# Tuning a nanobody against a Mycobacteriales SCP2 domain-containing protein

The starting design is a 121-residue nanobody that sits against a largely helical patch of its target, an SCP2 domain-containing protein from Mycobacteriales.

Target sequence: MTTSPTADDLYKYIGMAFEQAKSDPKLVQKLSSVPGVIKVIATEPDGCMIIDHPGVTAVPGSPDGEADATLRMTGDFANRFWQGDLNLTMAVTRGDIVLEGKMALIAKAIPAQMKLFPIYIELLKSDGRTDLLVK

Starting nanobody: DVQLVESGGGLVQPGGSLRLSCAASGFTISDFTMGWFRQAPGKEREFIGAIDSKSGKTYYEVSEKGRFTISRDNSKNTLYLQMNSLRPEDTAVYYCAATALTEEYGLREYWGQGTLVTVSS

Predicted structure:
């Protein structure tokens, strides 16, 4: 059984994945091609991350803040999502992940974010966070 | 043109069984996660279960207690819901849905019109 992440765990590793992507021009182009801002609202624990795709950043923010689209999920689901250990279509079908706002934006954003999954996983490994690794 | 059509609903006695069908046209069901939902009068739509597009693995809401079985026949492009040991609280309109999220096409969701199941003496 994996340990559930804290909000700070998510902020740290998702944020670092975006920062590390900045050194790869192909990743920057893919991420920045998404024309909008995505708000990720987590529960258990509560947290909110603002993903600015044109700016290639992911930073903590307010759940009341403005965004073009919103993804809602638990912290555990967020950690699993960022490791590619989640059947995203099944999660959406079941209602475990809720998508709101501009669907065209979300449709571009998710595949772009998926390019960061290997980076997120390696960051967990390099910090010895075997408690968060889902494999 | 995309279409999902549920059939097989009707009136059934408590303890009885029904098999619902969901025939798809305009897309290939094996490319989609196919799910069953229901909505009882005055209640929100609830998830029953789904079959994953790639693995074919089924997932069920725990409250069903093994009474319902989802299957598909890809050669007929049809999804099924076998319902056993039916109870009056299973009375609802039953819907099938198809979901796919891919980089090429983004989010695609298709819903059927629903079929009414009434469980009553």
């Amino acid at each position: 059984m994996t340990t559930s992440p804290t909000a700070d765990d998510l902020y740290k590793y998702i944020g670092m994945a975006f920062e590390q992507a900045k050194s790869d021009p192909k990743l920057v182009q893919k991420l920045s091609s998404v024309p909008g801002v995505i708000k990720v609202i987590a529960t258990e624990p509560d947290g909110c991350m603002i993903i600015d795709h044109p700016g290639v950043t992911a930073v903590p923010g307010s759940p009341d803040g403005e965004a073009d689209a919103t993804l809602r999920m638990t912290g555990d689901f967020a950690n699993r999502f960022w490791q590619g250990d989640l059947n995203l279509t099944m999660a959406v079908t079941r209602g475990d992940i809720v998508l709101e706002g501009k669907m065209a934006l979300i449709a571009k954003a998710i595949p772009a974010q998926m390019k960061l999954f290997p980076i997120y996983i390696e960051l967990l490994k390099s910090d010895g966070r075997t408690d968060l690794l889902v494999k | 043109d995309v279409q999902l059509v549920e059939s097989g609903g009707g009136l059934v006695q408590p303890g009885g069984s029904l098999r619902l069908s969901c025939a798809a046209s305009g897309f290939t069901i094996s490319d989609f996660t196919m799910g069953w939902f229901r909505q009882a009068p005055g209640k929100e739509r609830e998830f029953i279960g789904a079959i994953d597009s790639k693995s074919g693995k089924t997932y069920y809401e725990v409250s069903e207690k093994g009474r319902f079985t989802i299957s598909r026949d890809n050669s007929k492009n049809t999804l099924y819901l076998q319902m056993n040991s039916l109870r009056p609280e299973d009375t609802a309109v039953y819907y099938c849905a198809a979901t796919a999220l891919t980089e090429e096409y983004g989010l695609r969701e298709y819903w059927g019109q629903g079929t009414l199941v009434t469980v009553s003496s």

Numbering is sequential along each chain, with no antibody scheme. The binder's Thr33 in CDR1, with Ala50 and Tyr59 in CDR2, surrounds target Met90, while Asp52 hydrogen-bonds to target Asn87. Framework residues Phe37 and Phe47 rest on target Thr93 and Arg94, respectively. In CDR3, Thr99 meets target Thr89 and Thr93, and Glu103 lies against target Pro111 and forms a salt bridge with target Lys30.

The structures and effects on binding are all computed, so treat them as plausible guesses rather than measurements. Each round makes one or more swaps in the parent sequence, meaning the best design so far, and is judged against it.

## Round 1: Y59M

Tyr59 in CDR2 lies against target Met90. With methionine in its place, predicted affinity is essentially unchanged, and the swap is not kept. The new side chain reaches target Arg94 as well as Met90, but this extra packing apparently brings no net benefit.

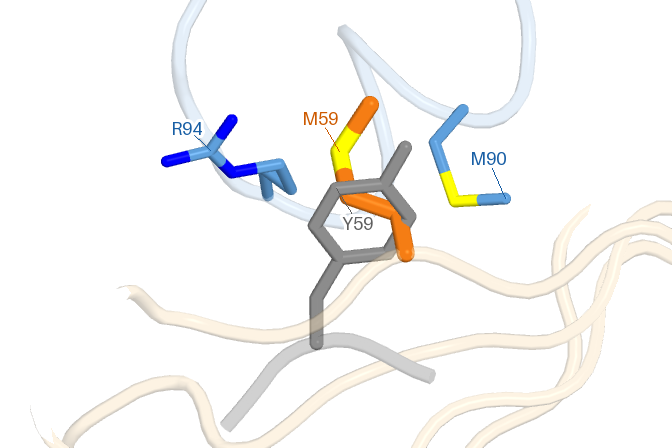
Y59M beside target Met90 and Arg94, with the old side chain gray, the new one orange and target residues blue. These views use one predicted model apiece and draw its polar contacts as dashes; the text follows the consensus of the predictions, so the two can differ.

## Round 2: T33Y/G106L

Thr33 contacts target Met90 and Thr93, while Gly106 in CDR3 only grazes target Ala107. The double variant underperforms in silico. It cannot be placed reliably on the target, so its contacts are unknown. Both swaps add bulk, and either might crowd the interface.

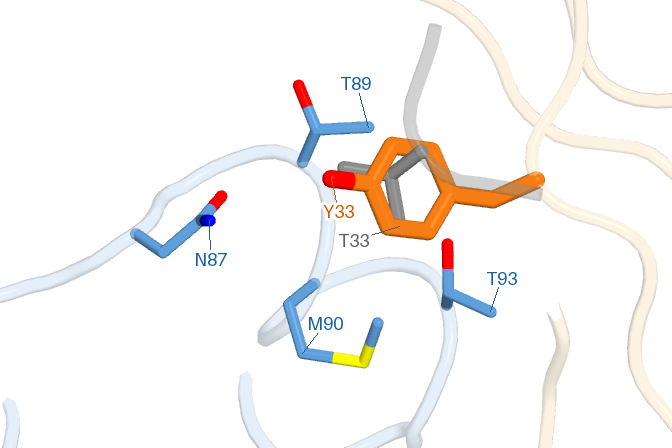
T33Y with target Asn87, Thr89, Met90 and Thr93.

## Round 3: L101D

Leu101 in CDR3 makes marginal contact with target Leu88 and Ile110. Aspartate here is expected to reduce affinity. Again, no dependable binding arrangement emerges. A carboxylate is costly to strip of water, which may make it a poor neighbor for these hydrophobic residues.

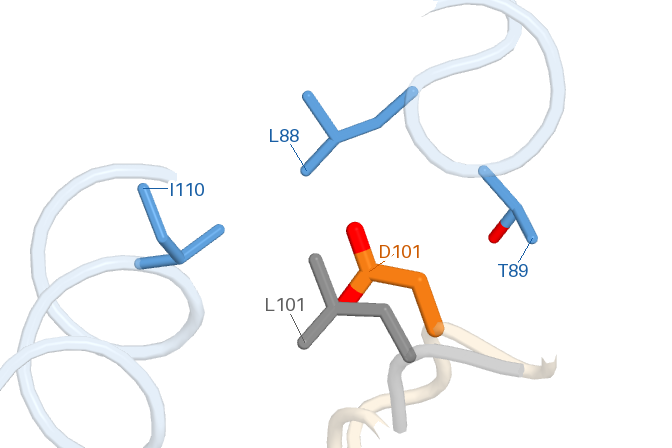
L101D laid onto the earlier design's pose, near target Leu88, Thr89 and Ile110.

## Round 4: T33V/Y59D

Binder residues Thr33 and Tyr59 both touch target Met90, and the threonine also meets target Thr93. Predicted affinity increases greatly, and this variant becomes the parent sequence.

Val33 fits against target Thr89, Met90 and Thr93. Asp59 keeps the Met90 contact and forms a salt bridge with target Arg94. Elsewhere, the backbone of binder Tyr60 gains a hydrogen bond to that arginine, and binder Glu103 gains a salt bridge with target Lys108. Valine offers a nonpolar surface at about threonine's size, and aspartate supplies a complementary charge. Both plausibly help, but neither is tested alone.

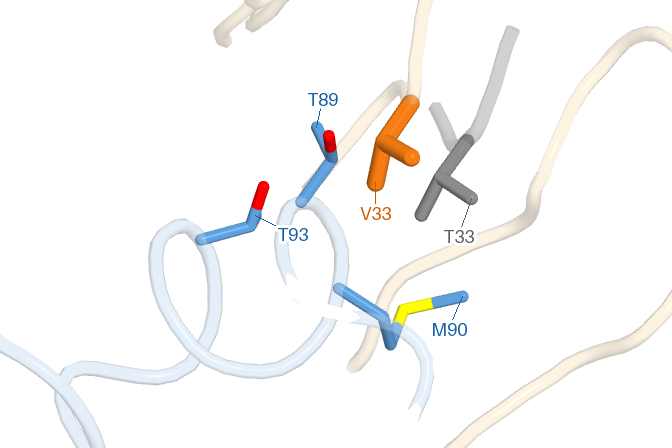
T33V with target Thr89, Met90 and Thr93.

## Round 5: E109R

Glu109 in CDR3 has no persistent contact with the target. Reversing its charge gives a better predicted binder, so the swap is carried forward. Arg109 hydrogen-bonds to the backbone of target Val92 and Thr93. The likely advantage is that arginine has a long reach and can donate hydrogen bonds to carbonyl oxygens, which glutamate cannot.

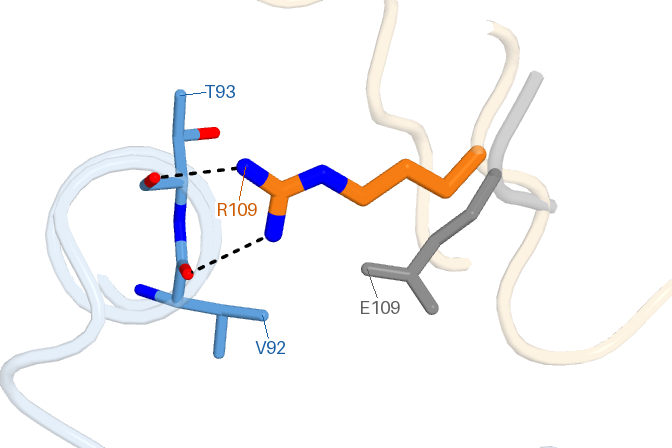
E109R with target Val92 and Thr93.

## Round 6: T99V

The binder's Thr99 rests on target Thr89 and hydrogen-bonds to target Thr93. The valine variant outperforms the parent sequence in silico and replaces it.

Val99 gives up the hydrogen bond and nestles against both threonines, while binder Asp59 loses packing against target Arg94 but keeps its salt bridge. A snug nonpolar fit seems to be worth more here than a hydroxyl group, which must shed water before it can bond to the target.

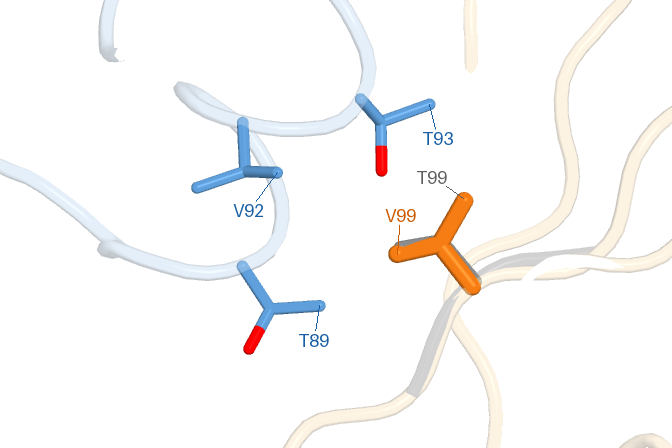
T99V among target Thr89, Val92 and Thr93.

## Round 7: E103K

In the current parent sequence, Glu103 lies against target Ala107 and Lys108. Predicted affinity decreases sharply when it becomes lysine. The new side chain touches the same two residues, so lost contact is not the evident cause. A positive charge beside target Lys108 may be unfavorable, at least with the rest of this loop unchanged.

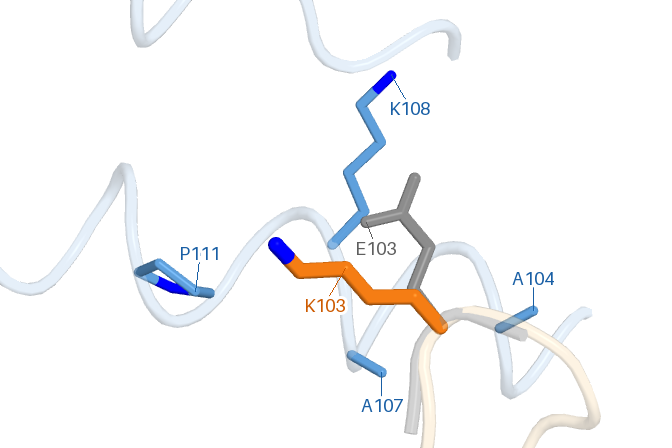
E103K with target Ala104, Ala107, Lys108 and Pro111.

## Round 8: A50H

Ala50 in CDR2 sets its methyl group against target Met90. Histidine makes for a much poorer predicted binder.

His50 still meets that methionine, but its surroundings rearrange. Binder Phe37 gains target Met90 and Arg94, and binder Phe47 also gains Met90. Meanwhile, Val33 loses target Thr89 and Thr93, and Asp59 loses target Met90. The ring probably needs more room than the site offers and shifts the binder.

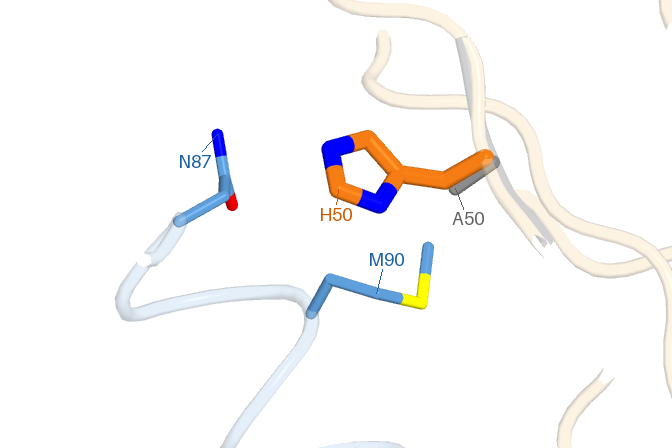
A50H near target Asn87 and Met90, with the old binder laid onto the new pose.

## Round 9: V99F

Binder Val99 spans target Thr89 and Thr93. Enlarging it to phenylalanine is expected to reduce affinity. The ring retains only the Thr93 contact, although binder Asp59 regains packing against target Arg94. A compact, branched side chain seems to fit the pair of threonines better.

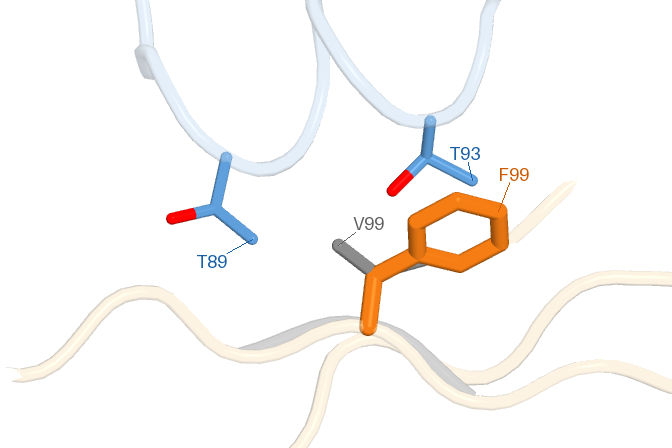
V99F with target Thr89 and Thr93.

## Round 10: D52S

Asp52 in CDR2 now only brushes target Asn87 and Met90. Serine leaves predicted affinity about where it was, and the parent sequence stands. Ser52 keeps a faint contact with target Met90, and binder Asp59 picks up packing against target Arg94. The aspartate at position 52 evidently contributes little in this design.

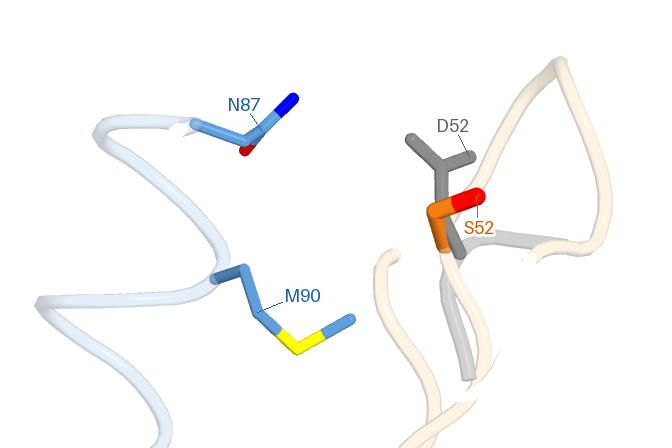
D52S beside target Asn87 and Met90.

## Round 11: T102S

Thr102 in CDR3 skims target Ala104 and Ala107. In silico, the serine variant performs on a par with the parent sequence and is not adopted. Both light contacts persist, suggesting that threonine's methyl group does little work.

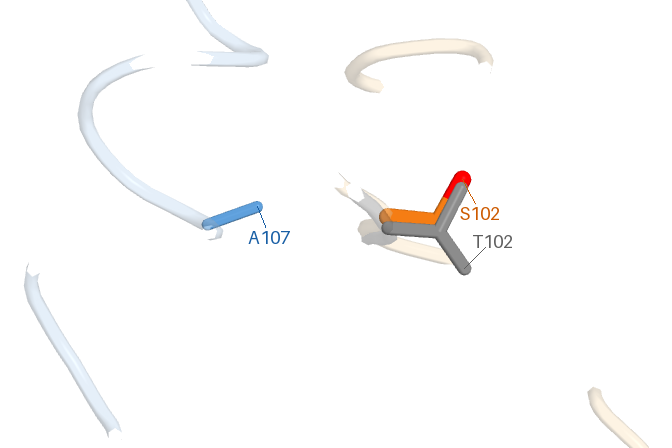
T102S next to target Ala107.

## Round 12: V99Y

Tyrosine replaces binder Val99, which contacts target Thr89 and Thr93. Predicted affinity decreases. Tyr99 lies against target Val92 and Thr93 but, like phenylalanine, loses Thr89. Taken with the threonine result, this suggests that the position favors a side chain both small and nonpolar.

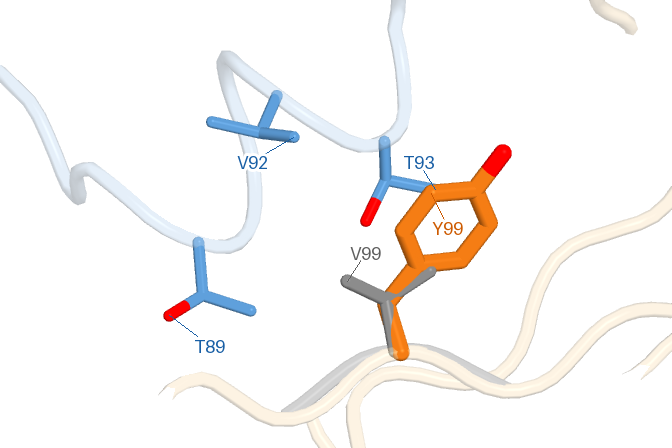
V99Y with target Thr89, Val92 and Thr93.

## Round 13: A100Q

Ala100 in CDR3 has only glancing contact with target Thr89. Glutamine makes no appreciable difference to predicted affinity, so alanine stays. Gln100 touches the threonine just as lightly, while binder Leu107 gains contact with target Val92. The added length probably finds no useful partner.

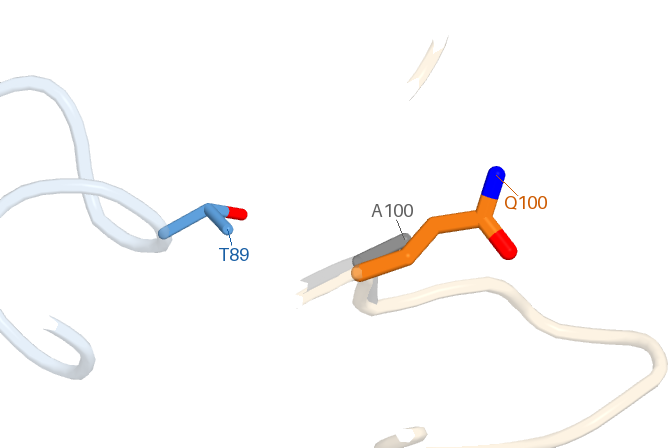
A100Q next to target Thr89.

## Round 14: T102W

Binder Thr102, in light contact with target Ala104 and Ala107, becomes tryptophan. This variant underperforms by a wide margin in silico.

Despite its size, Trp102 merely grazes target Ala107. Its neighbor Leu101 loses target Met103 and meets target Leu88 instead. Since serine is tolerated, the likely problem is bulk that disturbs how the loop sits.

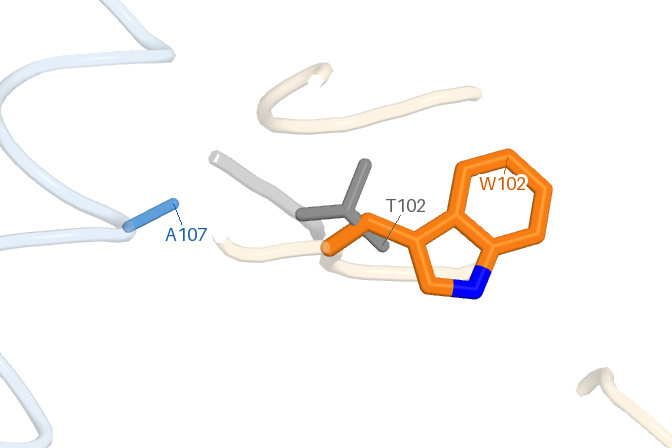
T102W beside target Ala107.

## Round 15: E103M

Methionine replaces binder Glu103, which rests on target Ala107 and Lys108. The result is a poorer predicted binder. Both contacts survive, pointing to the missing negative charge as a possible cause. That would fit the larger penalty for lysine alone.

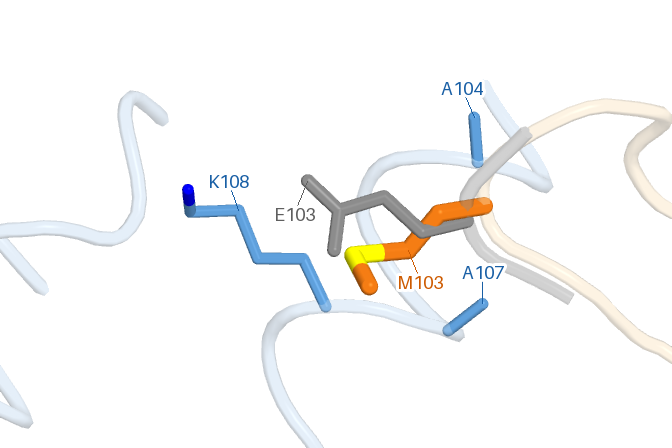
E103M with target Ala104, Ala107 and Lys108.

## Round 16: L107F

Leu107 in CDR3 sits against target Met103. Phenylalanine is expected to reduce affinity substantially.

Phe107 reaches both Leu99 and Met103 of the target, but binder Leu101 loses those same residues. Binder Glu103 also trades target Lys108 for Pro111. The ring appears to displace a well-seated neighbor, showing how a swap can gain contacts for itself at the loop's expense.

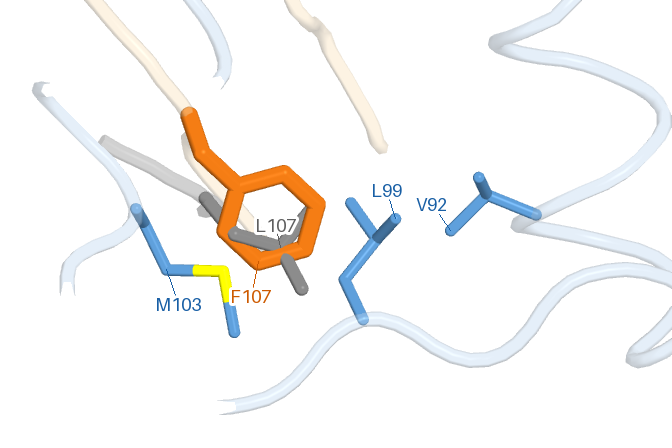
L107F among target Val92, Leu99 and Met103.

## Round 17: D52S/E103K

Binder Asp52 lightly touches target Asn87 and Met90, and binder Glu103 contacts target Ala107 and Lys108. With both swapped, predicted affinity decreases.

Ser52 brushes only target Met90, Lys103 keeps the glutamate's neighbors, and binder Leu107 gains target Val92. Given the earlier single swaps, the lysine is the likelier source of the loss.

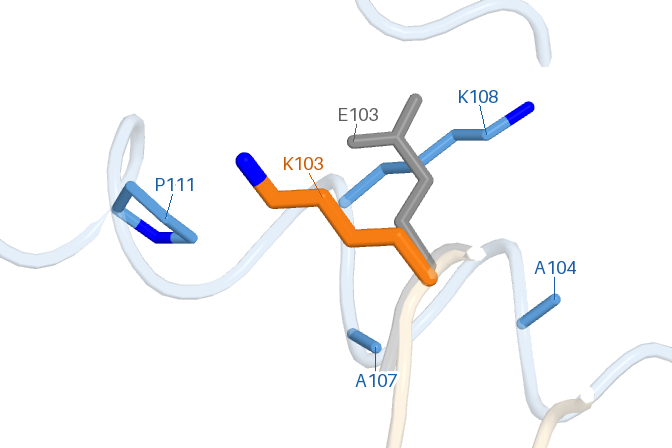
E103K, from the D52S/E103K pair, with target Ala104, Ala107, Lys108 and Pro111.

## Round 18: E103K/R108L

Binder Glu103 meets target Ala107 and Lys108, whereas Arg108, also in CDR3, makes no lasting target contact. This pair performs about as well as the parent sequence in silico and is not carried forward.

Lys103 keeps the same neighbors, Leu108 has no steady partner on the target, and binder Leu107 again gains target Val92. R108L seems to offset the lysine's penalty, though the contacts do not explain how. Removing a positive charge from the loop might make room for another.

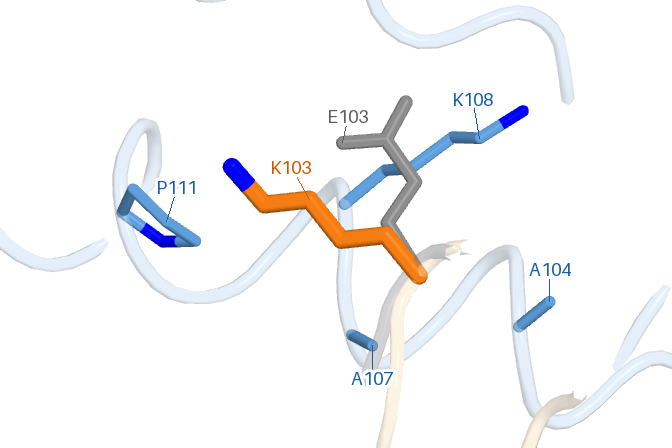
E103K, from the E103K/R108L pair, with target Ala104, Ala107, Lys108 and Pro111.

## The final design: T33V/Y59D/T99V/E109R

The best design overall is the parent sequence reached in round 6, a far better predicted binder than the start, with a confidently modelled interface.

Final nanobody: DVQLVESGGGLVQPGGSLRLSCAASGFTISDFVMGWFRQAPGKEREFIGAIDSKSGKTDYEVSEKGRFTISRDNSKNTLYLQMNSLRPEDTAVYYCAAVALTEEYGLRRYWGQGTLVTVSS

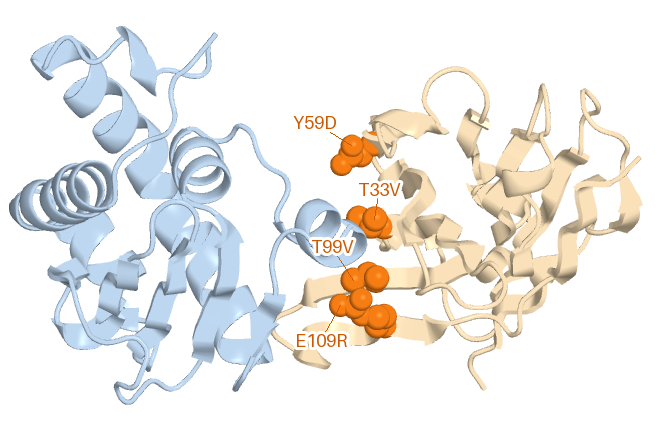
The final complex, with the target pale blue, the binder pale orange and the side chains that differ from the start as orange spheres.

## What this target wants from a binder

The predictions favor compact, nonpolar side chains against the target helix bearing Thr89, Met90 and Thr93: valine at binder positions 33 and 99, and alanine at 50, supported by framework Phe37. Target Arg94 suits acidic partners. It forms salt bridges with binder Asp59 and Glu61, hydrogen-bonds to the Tyr60 backbone and rests against Phe47. Val33 and Asp59 are supported only as a pair. Arginine is also favored at binder position 109, although its backbone hydrogen bonds are not among the final model's main contacts.

In CDR3, the models favor leucines at 101 and 107, which together cover target Leu99 and Met103. Glutamate is preferred at binder position 103, near target Lys108, although lysine is tolerated alongside R108L. The modest swaps at binder positions 52, 100 and 102 make little predicted difference.

Above all, the predictions argue against large rings at binder positions 50, 99, 102 and 107, and against aspartate at 101. This surface appears to reward a close fit and well-placed charge more than added bulk.